Designing a nanobody against the putative lipoprotein VirB7

The target was a bacterial protein annotated as the type IV secretion system putative lipoprotein VirB7, and the binder was a 121-residue nanobody.

Target sequence: MKKIITFLSIIIFLAGCKNEPKKETFSYKRVQENTEETKTQKSANDVTINSNDQMLFDRSVIKVKSGEPVNLTLYHTGKISKEFMGHNFVLLKEGTDVDDFAQRAMVAKDTDYIPEGDETYAYTKMIGGGESDSITFDSPEPGTYVFLCTFPGHYQIMRGDFIVE

Starting nanobody: QVQLQESGGGLEQPGGSLRLSCATSGVNIRILKIGWYRQAPGKQRELVATFIGDRYTVYADFVEGRFTISRDNAKNTVYLQMNGLRPEDTAVYYCHAIIFDLVTGEANDYWGQGTQVTVSS

A model of the two together, with the target as the first chain:
């Protein structure tokens, strides 16, 4: 009875937390692994995208995880002003006609080149060289979505896939 | 060393036509954007029409199909054909380009000196 209880107590202790947790590894390893997993998950939905004076994004594919917020920062690494080389990041809803949206966007100066309606999940401000803008939004349902720059004429080159997994 | 040379402005009557030209000089360059802006007295400078890269064109709404931008790549020249001129089209017309320098790896914007278009009322 007492021997069995002692043996079970030792097993429970080793299985429950210590494995070495201690350092024995058990808790210590768990903490490290959790930290690494958290860091990895945060990195996936913490998105940086650059744009420049060559009228390019530095990425054509962005992958994020569903069920978590997306934190996105757009940088304009160039020096040309917003008036002539402005960039934004615009994430379209599934099924949006990209060409139609972009053409309406380029005359929507009064609303920062975002047409009125409900065709976007998220967008940054229009920014010029040396500027940045950050947005936070809920991840869409799993799928593939289009992102683009809506500054007049840019979307033909400045577009890509936003993949939610 | 990049230079934009404009020509073709002048005085015209309503309903008339003018053709503006902008020649680009320079070596080891890639033109990212090139087109036309205008500035009327007391107004801000505004886009008229521009090329984006080689083939895409953007027109301001006020153009209403009256103006056509075209280019001759062999001559590095961009044209603005202006038809159906109105007194409201009276402005200085500027060639504007965004040009990538293949040697330095930098892009810069450049302006022509401007050419006056006057449409009598």
């Amino acid at each position: 009875m007492k021997k069995i209880i002692t043996f079970l107590s030792i097993i429970i202790f080793l299985a429950g937390c210590k494995n070495e947790p201690k350092k024995e590894t058990f808790s210590y390893k768990r903490v490290q692994e959790n930290t690494e997993e958290t860091k990895t998950q945060k990195s996936a939905n913490d998105v940086t995208i650059n744009s420049n004076d060559q009228m390019l994004f530095d990425r054509s594919v962005i992958k994020v995880k569903s069920g978590e917020p997306v934190n996105l920062t757009l940088y304009h690494t160039g020096k040309i002003s917003k008036e002539f080389m402005g960039h934004n990041f615009v994430l379209l809803k599934e099924g949006t006609d990209v060409d139609d949206f972009a053409q309406r966007a380029m005359v929507a100066k009064d609303t920062d080149y975002i047409p009125e309606g409900d065709e976007t999940y998220a967008y940054t401000k229009m920014i010029g060289g040396g500027e940045s803008d950050s947005i936070t939004f809920d991840s869409p349902e799993p799928g593939t979505y289009v992102f683009l720059c809506t500054f007049p004429g840019h979307y033909q080159i400045m577009r890509g896939d936003f993949i939610v997994e | 060393q990049v230079q934009l040379q404009e020509s073709g402005g002048g005085l015209e009557q309503p309903g008339g036509s003018l053709r503006l030209s902008c020649a680009t000089s320079g070596v080891n360059i890639r033109i990212l954007k090139i087109g036309w802006y205008r500035q009327a007295p007391g107004k801000q400078r505004e886009l008229v029409a521009t090329f984006i890269g080689d083939r895409y064109t953007v027109y301001a709404d006020f153009v209403e199909g009256r103006f056509t931008i075209s280019r001759d790549n062999a001559k590095n020249t961009v044209y603005l054909q202006m038809n159906g001129l109105r007194p409201e089209d009276t402005a200085v017309y500027y060639c504007h380009a965004i040009i990538f320098d293949l040697v330095t790896g930098e892009a810069n914007d450049y302006w022509g000196q401007g050419t006056q278009v006057t449409v009598s009322s």

The site lay mostly on target loops: Asp53 to Met55, Lys79 and Ile80, Phe84 and Met85, and Phe151 to His154, with Met106 on a helix. Numbering runs sequentially along each chain, not by an antibody scheme. All structures and binding effects here were computed rather than measured, so they may be mistaken.

1. The first design put lysine in place of Arg30 in CDR1 and tyrosine in place of His96 in CDR3. The arginine had hydrogen-bonded to target Gln54, and the histidine had rested against target Phe84. For this variant, the predicted interface was better, and it became the baseline. Lys30 made no lasting contact and binder Lys33 lost its hold on target His154, while Tyr96 stayed against Phe84. The larger ring may have suited Phe84 enough to outweigh those losses, though neither swap was tested alone.

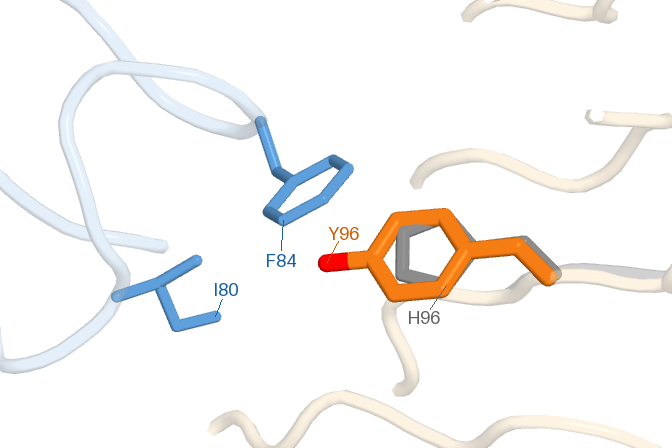
Tyrosine in place of His96 near target Ile80 and Phe84, with the old side chain gray, the new one orange and target residues blue. Each close-up shows one of several predicted models, with close polar atoms joined by dashes; only those that persist from model to model count as bonds in the text.

2. Next came tyrosine in place of Ile52 in CDR2 and tryptophan in place of Ala107 in CDR3. Ile52 had touched target Met55 and Gly153, and Ala107 had touched target Asp53. Owing to these swaps, the modelled complex weakened greatly. The nanobody could not be placed reliably, and one or both rings probably needed more room than the site offered.

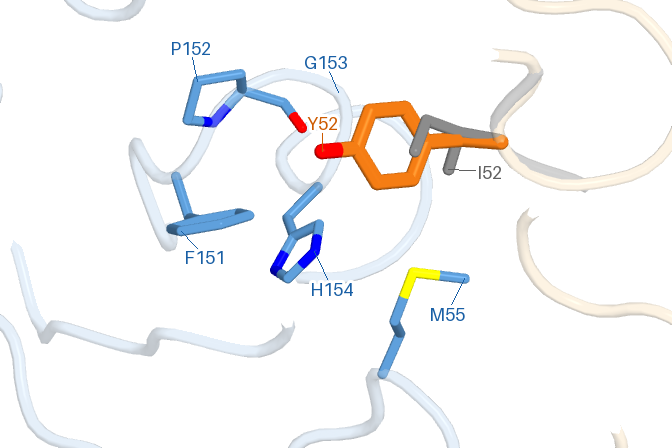
Tyrosine in place of Ile52, overlaid on the baseline pose near target Met55, Pro152 and Gly153.

3. This design had aspartate in place of Val58 in CDR2 and glutamate in place of Asp109 in CDR3. Val58 had leaned on target Pro152, while Asp109 had only grazed target Ile80. The variant was predicted to bind better, and both swaps were kept. Glu109 now lay against Ile80, perhaps thanks to its extra methylene. Asp58 hardly reached Pro152, but binder Ile52 and Tyr56 both gained contact with that proline, Tyr56 leaving target Gln156. Either adjustment could have supplied the gain.

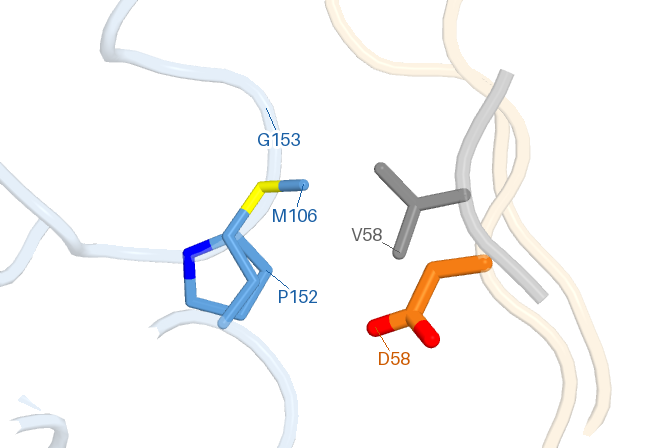
Aspartate in place of Val58, with target Met106, Pro152 and Gly153.

4. Leucine went in place of Lys33 in CDR1, and serine in place of Asp58. Lys33 had hydrogen-bonded to the backbone of target Phe84, and Asp58 had brushed target Pro152. The predicted effect on binding: a large impairment. Leu33 only skimmed Phe84, and Ser58 had no stable partner. A leucine side chain cannot donate a hydrogen bond, so losing that link was a likely cause.

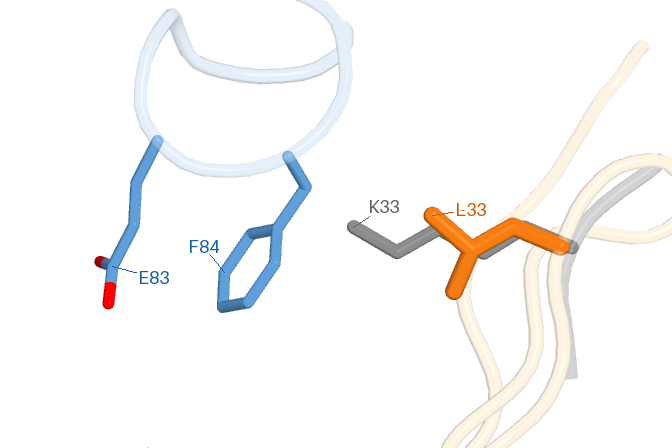
Leucine in place of Lys33, beside target Glu83 and Phe84.

5. The swaps here were asparagine in place of Asp58, at the edge of target Pro152, and leucine in place of Ile98, a CDR3 residue nestled among target Ile80, Phe84 and Met85. With these, the binder appeared far weaker in the prediction. No dependable pose emerged to explain it. Moving the side-chain branch at 98 may have spoiled a close hydrophobic fit, but the lost charge at 58 could also have mattered.

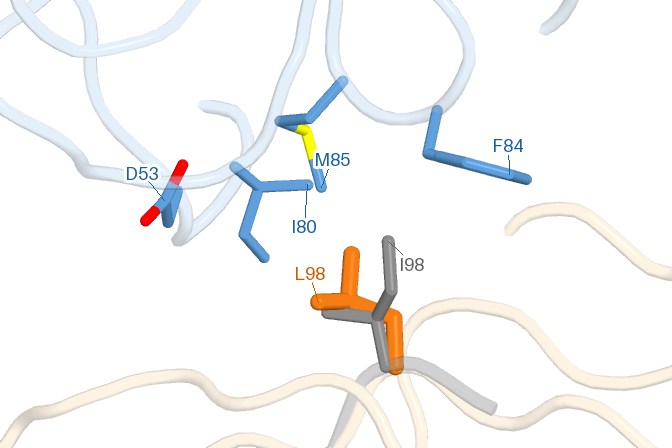
Leucine in place of Ile98, overlaid on the baseline pose among target Asp53, Ile80, Phe84 and Met85.

6. CDR3 received asparagine in place of Phe100 and histidine in place of Ala107, which had lain against target Gln54 and Asp53, respectively. For this variant, computed binding was much worse, and the binding geometry was uncertain. Removing a broad aromatic face, crowding the alanine's spot, or both could have unsettled the loop.

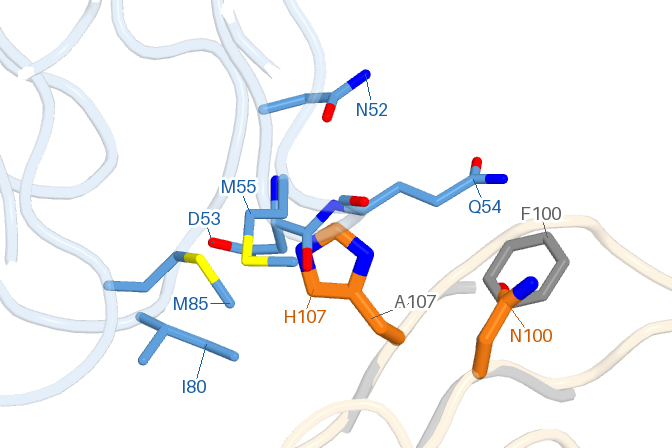
Asparagine in place of Phe100 and histidine in place of Ala107, overlaid on the baseline pose around target Asp53, Gln54 and Met55.

7. This design carried aspartate in place of Tyr96 and proline in place of Ala107, whose partners had been target Phe84 and Asp53. Owing to the pair, the complex was predicted to weaken sharply, leaving no trustworthy pose. A carboxylate is a poor match for a phenyl face, and proline restricts the backbone, so either could have been responsible.

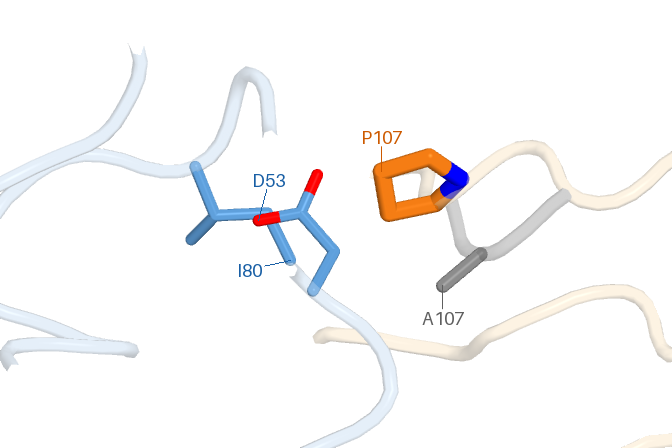
Proline in place of Ala107, near target Asp53 and Ile80.

8. CDR2 took valine in place of Ile52 and isoleucine in place of Thr57. Ile52 had contacted target Met55, Pro152 and Gly153, whereas Thr57 had no consistent contact. This variant was expected to bind better and became the baseline. Val52 kept Met55 and Gly153 but gave up Pro152, and Ile57 still did not engage the target. The contacts did not explain the gain, which might have come from an easier fit at 52 or a steadier CDR2.

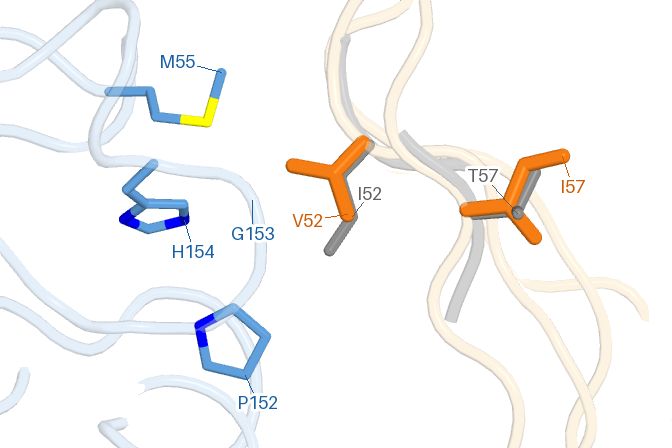
Valine in place of Ile52 and isoleucine in place of Thr57, with target Met55, Pro152, Gly153 and His154.

9. Isoleucine went in place of Lys33, the hydrogen-bond donor to the target Phe84 backbone, and tyrosine in place of Asp58, which had lightly touched target Pro152. The computed verdict: a severe impairment. Ile33 made only glancing contact with target Phe84 and Met85. Tyr58 settled onto Pro152, but binder Tyr56 lost its own contact there. As in design 4, the missing lysine hydrogen bond was a plausible cause, perhaps compounded by the tyrosines competing for one proline.

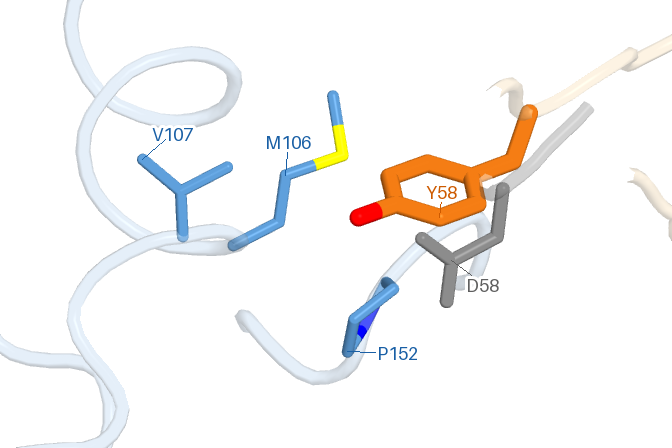
Tyrosine in place of Asp58, near target Met106, Val107 and Pro152.

10. Next were arginine in place of Tyr56 and isoleucine in place of Tyr96. Tyr56 had covered target Met106, Pro152 and Gly153, and Tyr96 had met target Phe84. With these swaps, the modelled binder held the target far less tightly and found no convincing position. Both rings had faced largely nonpolar surfaces, which a flexible cation and a shorter branched chain may have covered poorly.

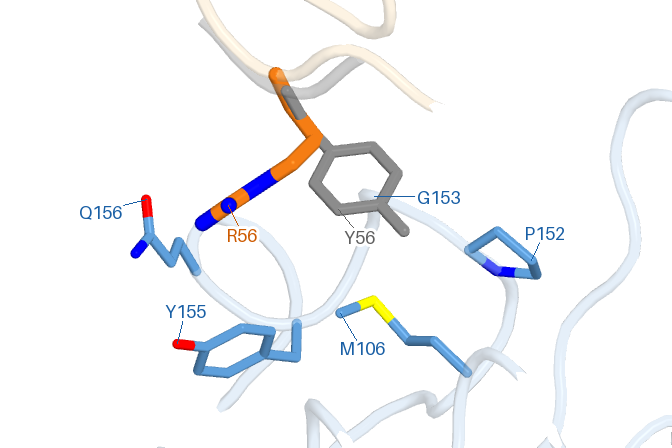
Arginine in place of Tyr56, overlaid on the baseline pose by target Met106, Pro152 and Gly153.

11. This design used arginine in place of Tyr96, the neighbor of target Phe84, and tyrosine in place of Glu106, which had formed a salt bridge with target Lys79. For this variant, the predicted interface was far worse, and its contacts could not be read reliably. Tyrosine could not preserve the charge pair, and arginine brought a charge toward a hydrophobic patch, so both were reasonable suspects.

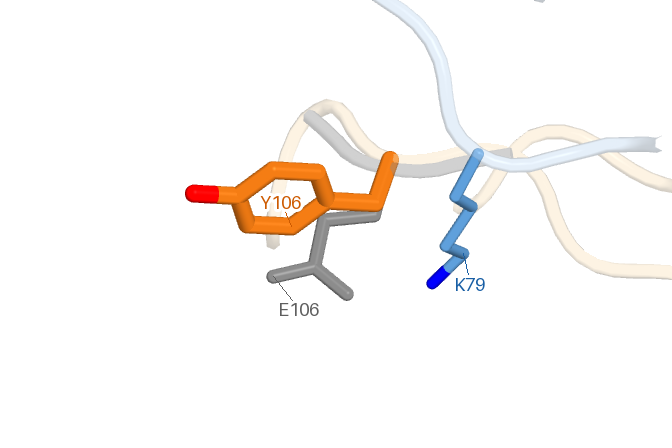
Tyrosine in place of binder Glu106, overlaid on the baseline pose beside target Lys79.

12. Histidine went in place of both Val52 and Tyr56. The valine had touched target Met55 and Gly153, and the tyrosine target Met106, Pro152 and Gly153. Owing to these swaps, the computed complex weakened substantially. His52 lay against Pro152 and Gly153 and hydrogen-bonded to the Pro152 backbone, but it lost Met55, while His56 lost Pro152. The new hydrogen bond apparently could not repay the loss of nonpolar packing.

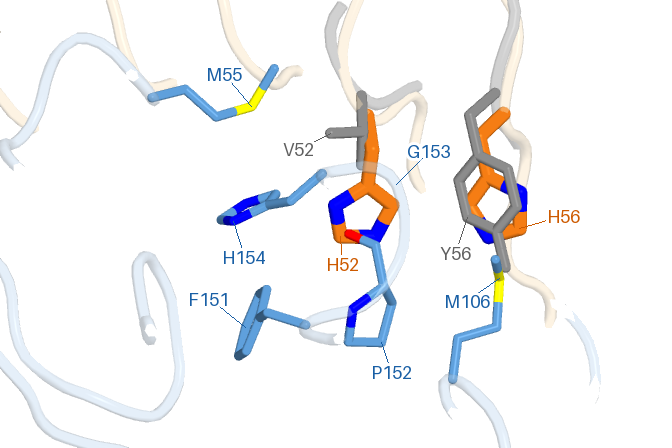
Histidines in place of Val52 and Tyr56, with target Met55, Met106, Pro152 and Gly153.

13. The swaps were isoleucine in place of Leu32, which had rested on target Gln54, and threonine in place of Asn108, which had hydrogen-bonded to target Lys79. The variant was predicted to bind about equally, so the baseline stood. Ile32 kept the Gln54 contact, while Thr108 made no persistent contact. That suggested the hydrogen bond at 108 was dispensable, unless the other swap offset its loss.

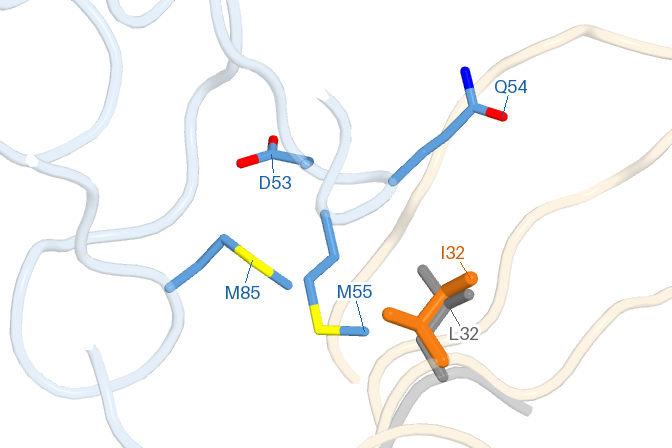
Isoleucine in place of Leu32, near target Asp53, Gln54, Met55 and Met85.

14. This design put tryptophan in place of Tyr56 and serine in place of Tyr96. The former had spanned target Met106, Pro152 and Gly153, and the latter had adjoined target Phe84. The expected effect: a large impairment, with no well-defined pose. Serine probably left Phe84 poorly covered, though the bulkier ring at 56 could have contributed too.

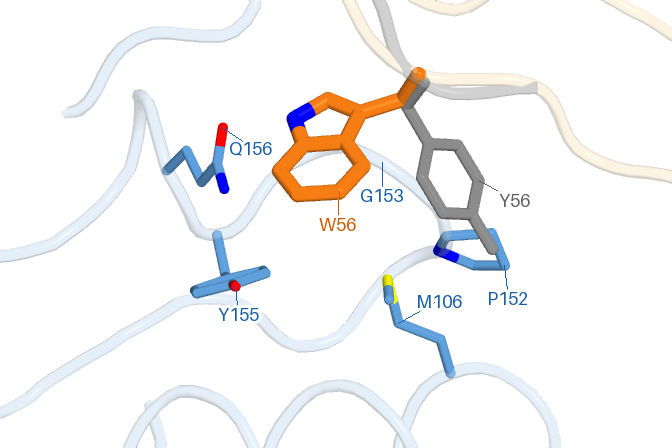
Tryptophan in place of Tyr56, overlaid on the baseline pose by target Met106, Pro152 and Gly153.

15. Phenylalanine went in place of Leu32 and leucine in place of Phe100, both of which had pressed against target Gln54. With this exchange, the binder was predicted to hold less tightly. Both new residues still reached Gln54, and the backbone of binder Gly105 gained a hydrogen bond to it, but binder Val52 lost target Met55. Relocating the ring may have shifted the nanobody at CDR2's expense.

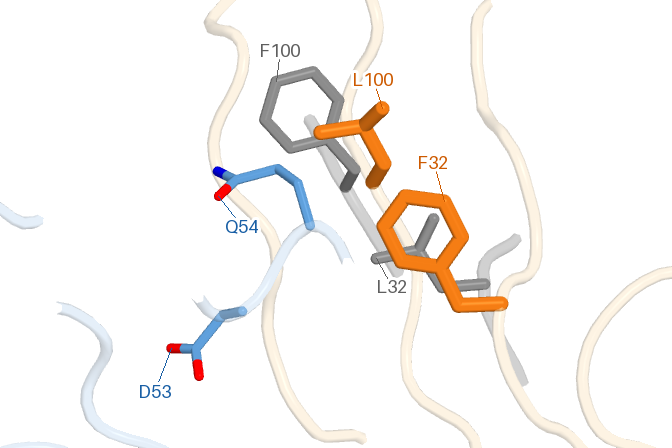
Phenylalanine in place of Leu32 and leucine in place of Phe100, beside target Asp53 and Gln54.

The best overall was design 8, carrying Lys30, Val52, Ile57, Asp58, Tyr96 and Glu109. Its predicted binding was far better than the starting nanobody's, and its interface was modelled with confidence.

Final nanobody: QVQLQESGGGLEQPGGSLRLSCATSGVNIKILKIGWYRQAPGKQRELVATFVGDRYIDYADFVEGRFTISRDNAKNTVYLQMNGLRPEDTAVYYCYAIIFDLVTGEANEYWGQGTQVTVSS

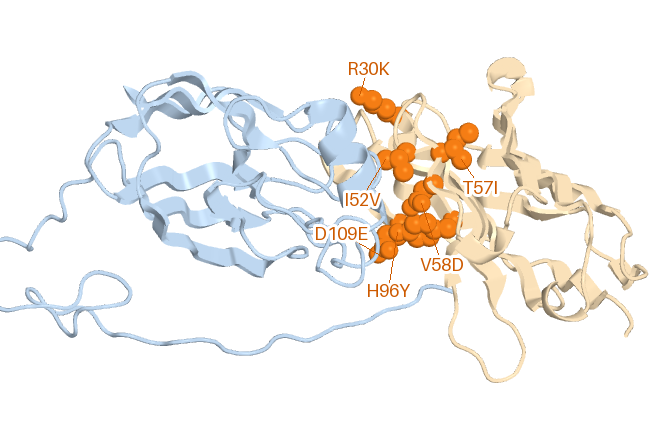
The whole final complex, with the target pale blue, the binder pale orange and the side chains that differ from the start as orange spheres.

The predictions favored a hydrophobic cluster around target Phe84, made of binder Tyr37, Tyr96, Ile98 and Trp111, with Lys33 hydrogen-bonding to the Phe84 backbone. In CDR2 they favored a compact nonpolar residue at 52 against target Met55 and Gly153, and tyrosine at 56 over target Met106 and Pro152, accompanied by Ile57 and Asp58. Elsewhere, the preferred arrangement had Leu32 and Phe100 on target Gln54, a small residue at 107 beside target Asp53, Glu106 paired with target Lys79, and Glu109 reaching target Ile80.

The predictions disfavored aliphatic residues at binder position 33, nonaromatic ones at 96, rings at 52 or 107, and even a close relative at 98, as well as trading the target Met55 contact for a new hydrogen bond. Every swap came paired with another, and Tyr37 and Trp111 were never varied, so each preference for a single position remains an inference.